Engineer: The target is the type IV pilus biogenesis/stability protein PilW: MTRCPRSPGLTQAPAVAVLLGTLWLAGCASQAGPFNGGEENPGDAYTQLGIAYLERGNLQRAMSSLDRALQMAPDDAEALQAMAMVYQRQGESELADETFRRALDADTDFTRARNNYAAFLYDRGRIREACDQLEQATRDTQYANRAQLFANLGQCQRELGDLDAARASLTRAQAIDPRSARSYFTLAELEHAQGNHARARNQLEGFMRLAGTSPAALLLARDIARAEGDQAAAAFYTEQLDAANGAP

The starting binder is a nanobody, numbered sequentially along its chain: DVQLVESGGGLVHPGGSLRLSCAASGRTSGINATGWFRQAPGKDREFVAAIERRDGVTYYADSVQGRFTISRDNDKNSVYLQMNSLKPEDTAVYYCAAYRSPLTAGYAESADYWGRGTQVTVSS

Where do they meet?

Analyst: On a largely helical, arginine-rich surface. The binder's CDR3 runs past target R89, R112, N116, Y122 and N152. Its CDR2 faces target R182 and F185, and its framework reaches target E55, R56 and R179. All structures and binding effects here are computed predictions, not measurements.

Engineer: What does E109→Y do in CDR3?

Analyst: It is predicted to weaken binding. Binder E109 forms a salt bridge with target R112 and a hydrogen bond with N116. Tyrosine has no reliable pose, but losing the charge that pairs with R112 is a plausible cause.

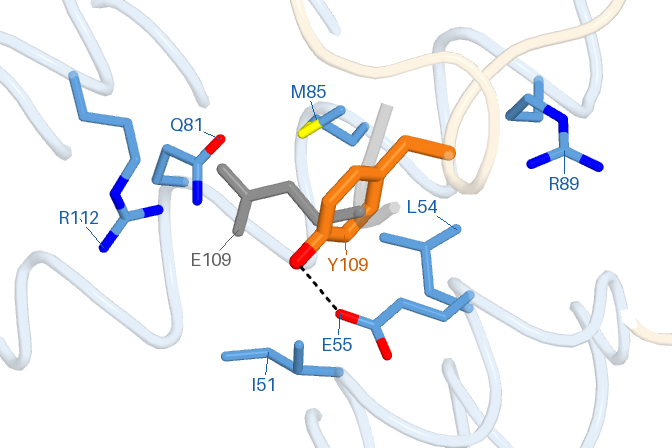
E109→Y near target E55, R89 and R112, with the old side chain gray, the new one orange and target residues blue. In every panel, a dashed line is a polar contact in that particular model; only those that persist from model to model count as bonds in the text.

Engineer: And next door, S110→H?

Analyst: That candidate is predicted to bind much worse. The serine hydrogen-bonds to target N116, while histidine leaves the pose uncertain. Its ring may be too large for a spot that suits a small hydroxyl.

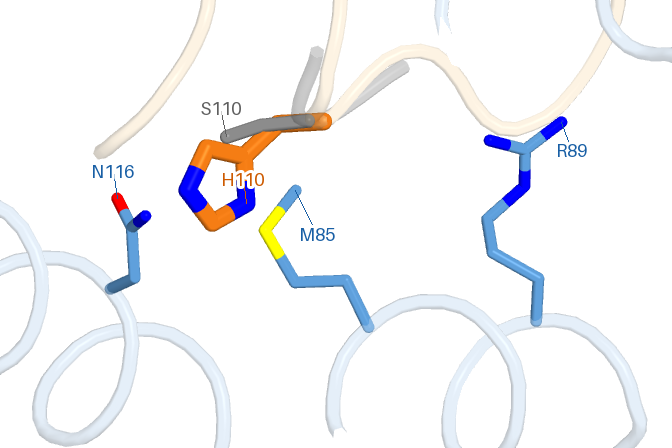
S110→H beside target M85, R89 and N116.

Engineer: What about L103→W, also in CDR3?

Analyst: It is predicted to strengthen binding greatly, and becomes the current lead. Leucine rests against target A119, Y122 and N152. Tryptophan keeps those neighbours, reaches A118, L134 and C156, and hydrogen-bonds to Q155, while its backbone bond moves from N152 to N115. The indole probably fills a largely nonpolar pocket that leucine only partly occupies. The binder also shifts, pairing its R54 with target E189 and giving up some CDR2 packing.

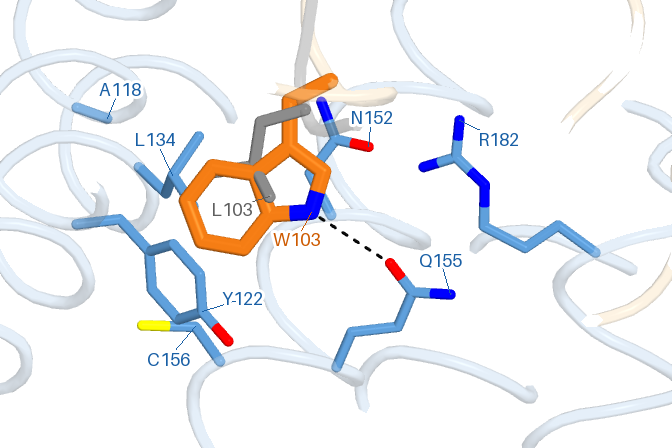
L103→W among target A118, Y122, L134, N152, Q155 and C156.

Engineer: With W103 in place, how does T104→V fare?

Analyst: Predicted binding is essentially unchanged, so threonine stays. It only grazes target N115, N116 and A119, whereas the similarly shaped valine settles against N116. The hydroxyl appears to contribute little.

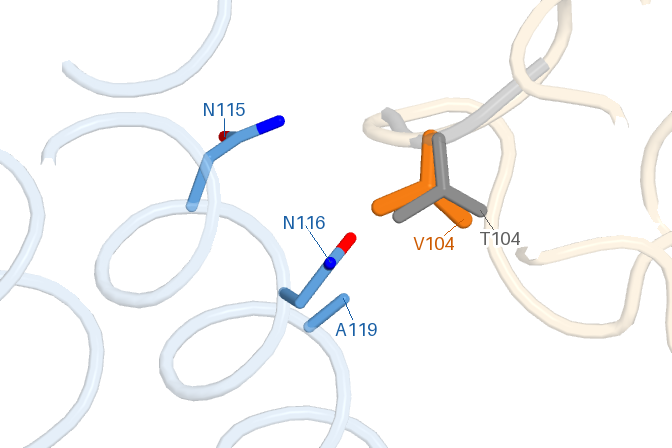
T104→V near target N115, N116 and A119.

Engineer: And P102→D in the same loop?

Analyst: Binding is predicted to weaken sharply. Proline just brushes target Q148 and R182, and aspartate gives no dependable pose, so contacts cannot explain the loss. Reduced loop rigidity and a badly placed charge are both possibilities.

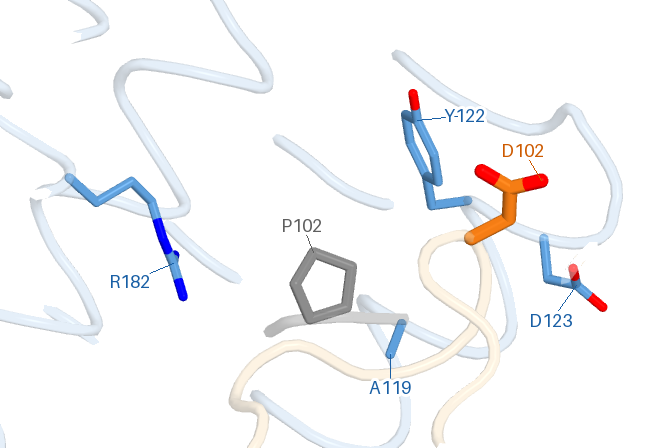
P102→D, overlaid on the earlier design's pose, near target Y122, D123 and R182.

Engineer: What happens with S110→R?

Analyst: The candidate is predicted to bind far worse. It adopts a different pose, loses the serine's hydrogen bond to target N116 and puts a positive charge near target R112. Repulsion may contribute, but excess size would account for both arginine and histidine.

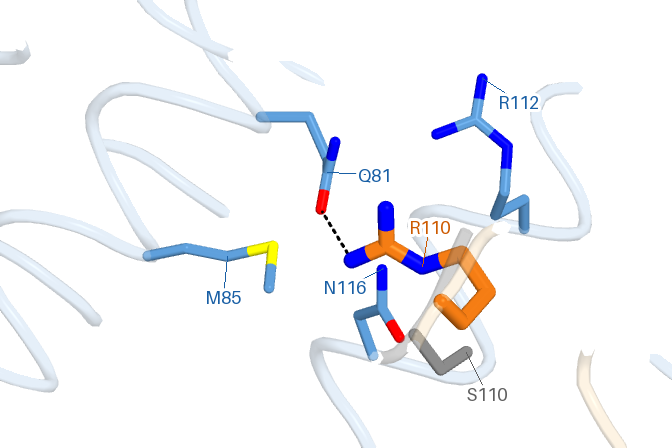
S110→R, with the old binder overlaid on the new pose, near target M85, R112 and N116.

Engineer: In CDR2, what does D55→G do?

Analyst: It makes no real difference to predicted binding, and D55 is kept. Glycine loses the contact with target F185 but retains the backbone hydrogen bond to S214, which needs no side chain.

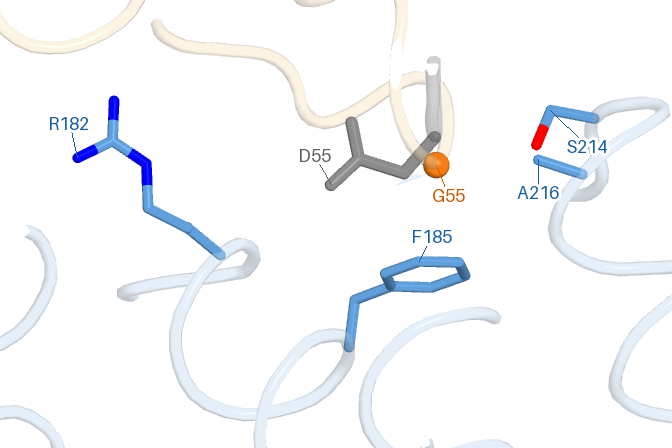
D55→G near target R182, F185 and S214.

Engineer: How about S101→E in CDR3?

Analyst: This is predicted to weaken binding severely. Serine lightly touches target A119, and the glutamate variant cannot be placed with confidence. Target D123 is close, so repulsion between acids is a reasonable guess.

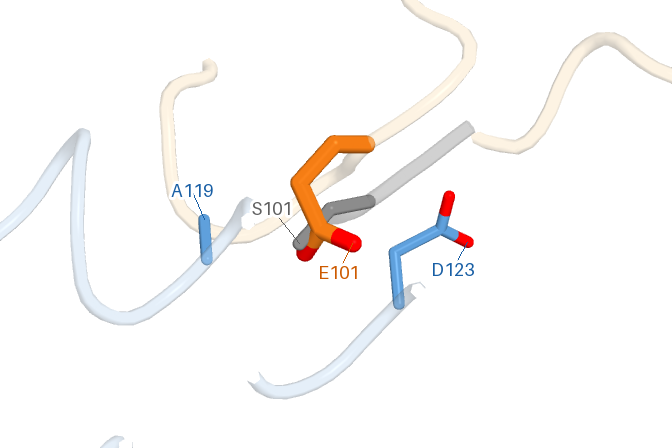
S101→E beside target A119 and D123.

Engineer: And Y59→T in CDR2?

Analyst: Predicted binding stays about level, so the current lead keeps its tyrosine. Its hydrogen bond to target R182 disappears, and threonine makes no lasting contact. That bond seems dispensable in this design.

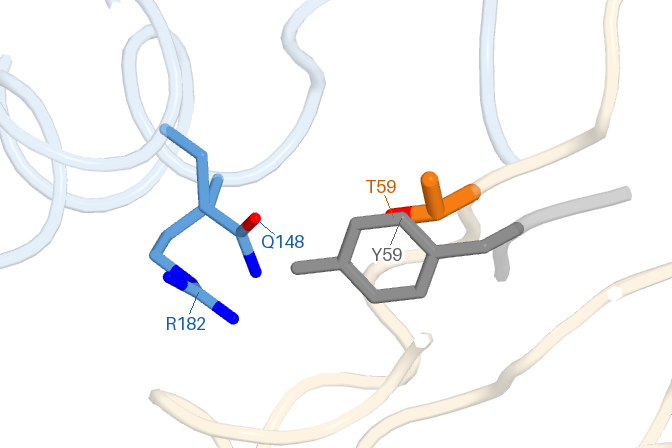
Y59→T near target Q148 and R182.

Engineer: What comes of R54→W in that loop?

Analyst: It is predicted to bind much worse. Arginine forms a salt bridge with target E189, though it also sits near the like-charged R158. Tryptophan removes both interactions and bonds through its backbone to target S214. The pose shifts, and binder A105 gains a backbone bond to target Q148. These contacts alone do not settle why the loss is so large.

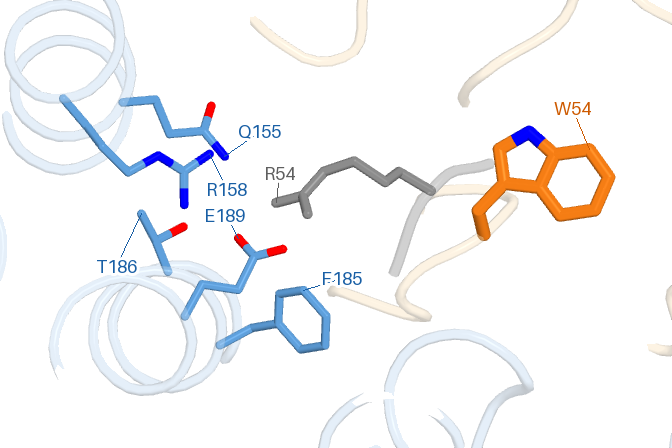
R54→W near target R158, F185 and E189.

Engineer: What about S101→N?

Analyst: That substitution is predicted to strengthen binding and joins W103 in the current lead. Where serine only skims target A119, asparagine lies against A119 and D123, hydrogen-bonding to the backbone of the former and to the latter. A neutral amide can donate hydrogen bonds to these oxygens, which glutamate normally cannot. As the pose adjusts, binder Y107 gains contacts with target N115 and N116, while binder R100 loses a salt bridge to D123.

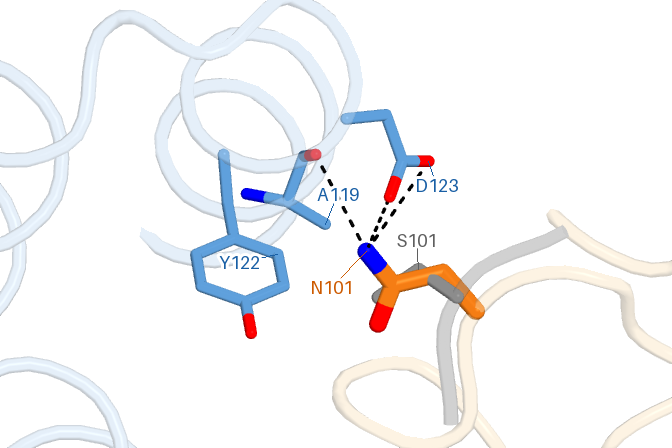
S101→N beside target A119, Y122 and D123.

Engineer: And P102→S?

Analyst: The candidate is predicted to bind about as well, and proline stays. Both residues graze target R182, and serine also brushes Q148. Proline's rigidity thus seems unnecessary, which points toward charge as the trouble with aspartate.

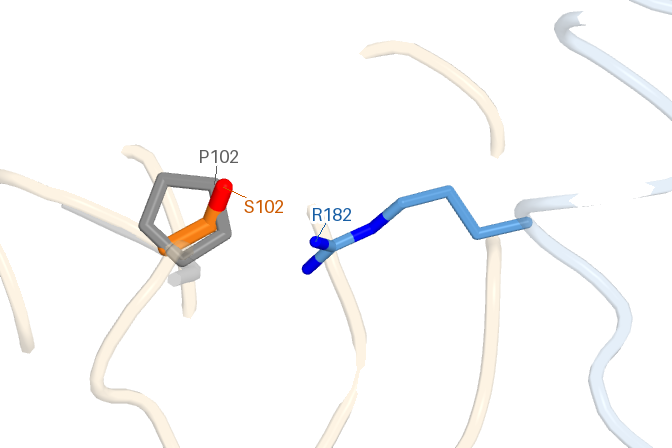
P102→S near target R182.

Engineer: What does N101→Y do?

Analyst: It is predicted to weaken binding greatly. Tyrosine still contacts target A119 and D123, but trades asparagine's hydrogen bonds for a bond to the D123 backbone. The binder shifts, and its W103 and Y107 lose their hydrogen bonds to target N115. The bulky ring probably displaces the loop, and a new salt bridge from binder R45 to target E55 does not compensate.

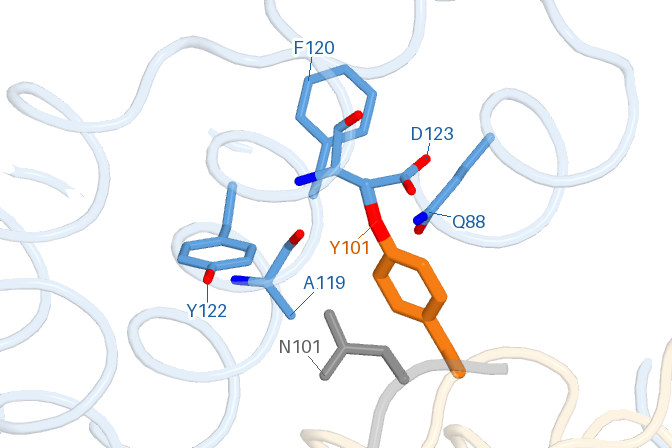
N101→Y among target A119, F120, Y122 and D123.

Engineer: How does R54→Y fare?

Analyst: It is predicted to bind better, so the current lead takes Y54. Tyrosine gives up both the salt bridge to target E189 and the proximity to R158, and only brushes A216. Elsewhere, binder D55 gains a salt bridge to target R182, and binder T58 and Q65 meet target A211 and R179. Binder Y59 loses its bond to R182, and Y107 lets go of N115.

Tryptophan also removes the charge, so relief from repulsion cannot be the whole explanation. Tyrosine may let CDR2 settle where the larger indole does not, although the two candidates also differ at position 101.

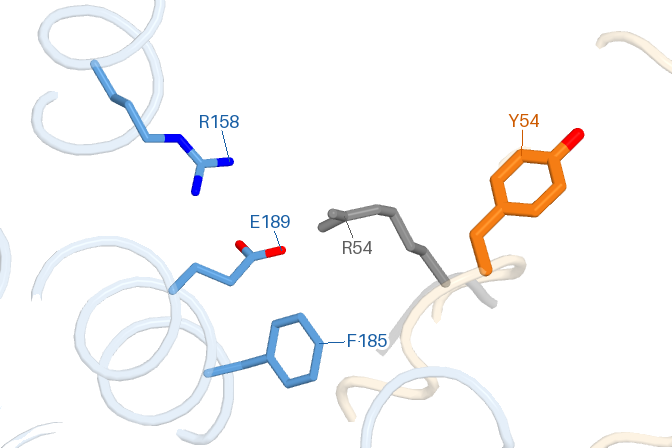
R54→Y near target R158, F185 and E189.

Engineer: And Y59→Q?

Analyst: Binding is predicted to weaken. Tyrosine now only skims target R182, and glutamine brushes N145 and Q148 instead. The binder loses its D55 salt bridge to target R182 and its D62 and Q65 contacts with target R179. Those indirect losses may be the cause, since threonine is tolerated here in an earlier design.

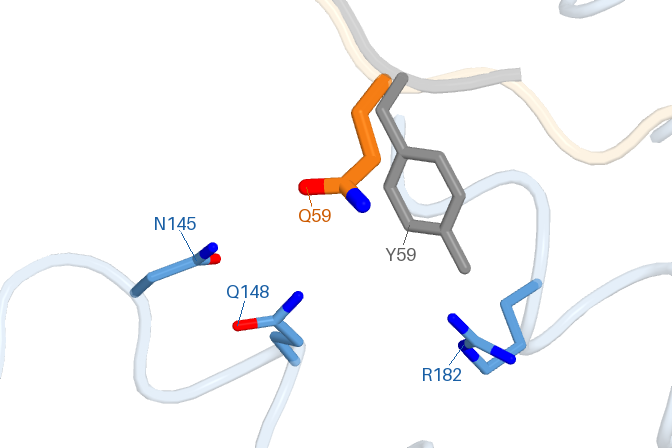
Y59→Q near target N145, Q148 and R182.

Engineer: What about A111→G in CDR3?

Analyst: That candidate is predicted to bind far worse, with no trustworthy pose. Alanine hydrogen-bonds to target R89 through its backbone, which glycine could also do, so the contact does not explain it. Added flexibility may unsettle the loop.

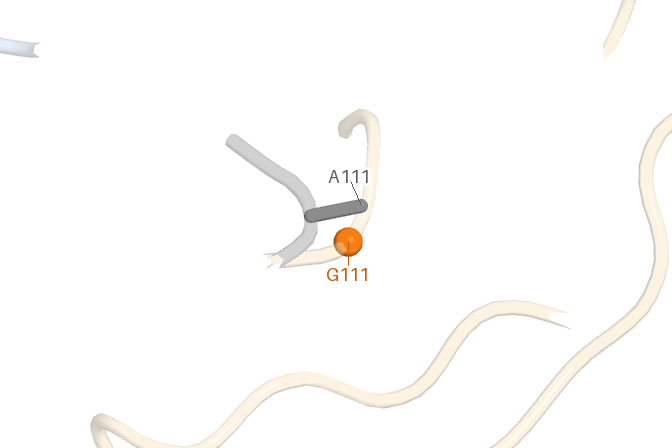
A111→G overlaid on the earlier design's pose, with no target residue close enough to draw.

Engineer: And P102→D, now alongside N101 and Y54?

Analyst: Again it is predicted to weaken binding sharply. Proline has only a faint contact with target Q148, and aspartate leaves the pose unresolved. Given that serine is tolerated, the carboxylate is the likely problem, though no contact shows why.

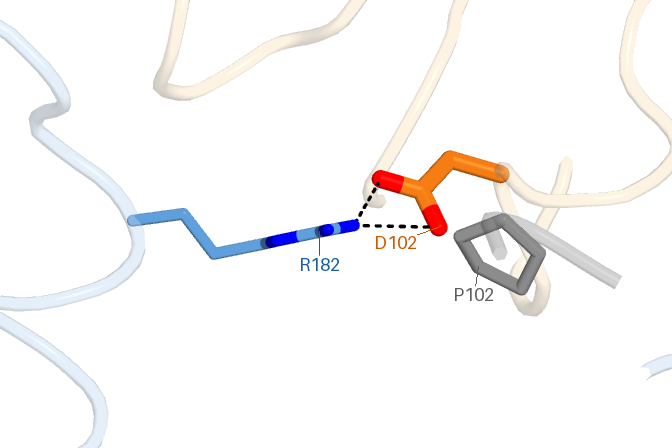
P102→D near target R182.

Engineer: Which design is best overall?

Analyst: The one carrying L103→W, S101→N and R54→Y. It is predicted to bind far better than the starting nanobody, with a confidently modelled interface. Its sequence is: DVQLVESGGGLVHPGGSLRLSCAASGRTSGINATGWFRQAPGKDREFVAAIERYDGVTYYADSVQGRFTISRDNDKNSVYLQMNSLKPEDTAVYYCAAYRNPWTAGYAESADYWGRGTQVTVSS

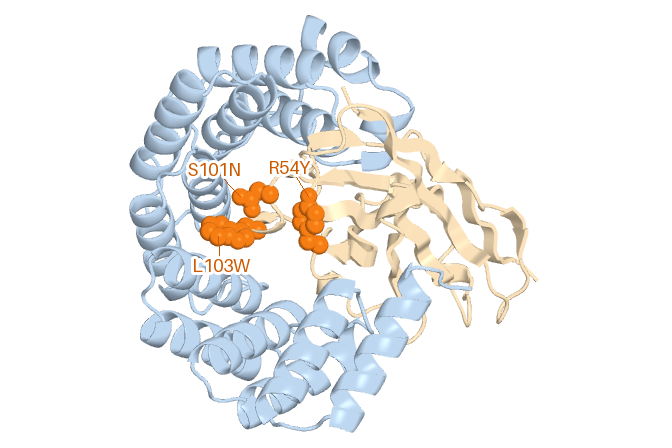
The final complex, with the target pale blue, the binder pale orange and the side chains that differ from the start as orange spheres.

Engineer: So what does this target want from a binder?

Analyst: The predictions favor a CDR3 anchored by a large aromatic, W103, in the pocket around target A118, Y122, L134 and C156. They favor a compact neutral amide at binder position 101, facing target A119 and D123. Further along, they favor keeping the acidic E109 for target R112, the small S110 for target N116, and alanine at 111.

In CDR2, tyrosine is preferred at 54, apparently for indirect reasons. Binder E52 and D55 pair with target R182, V57 lies against F185, and framework D62 pairs with R179, though D55 is dispensable in an earlier design.

The predictions argue against glutamate or tyrosine at 101, aspartate at 102, tyrosine at 109, bulky residues at 110, glycine at 111, tryptophan at 54 and glutamine at 59. Even on this arginine-rich surface, negative charge is favored only in particular places, and a position with little direct contact can still be sensitive.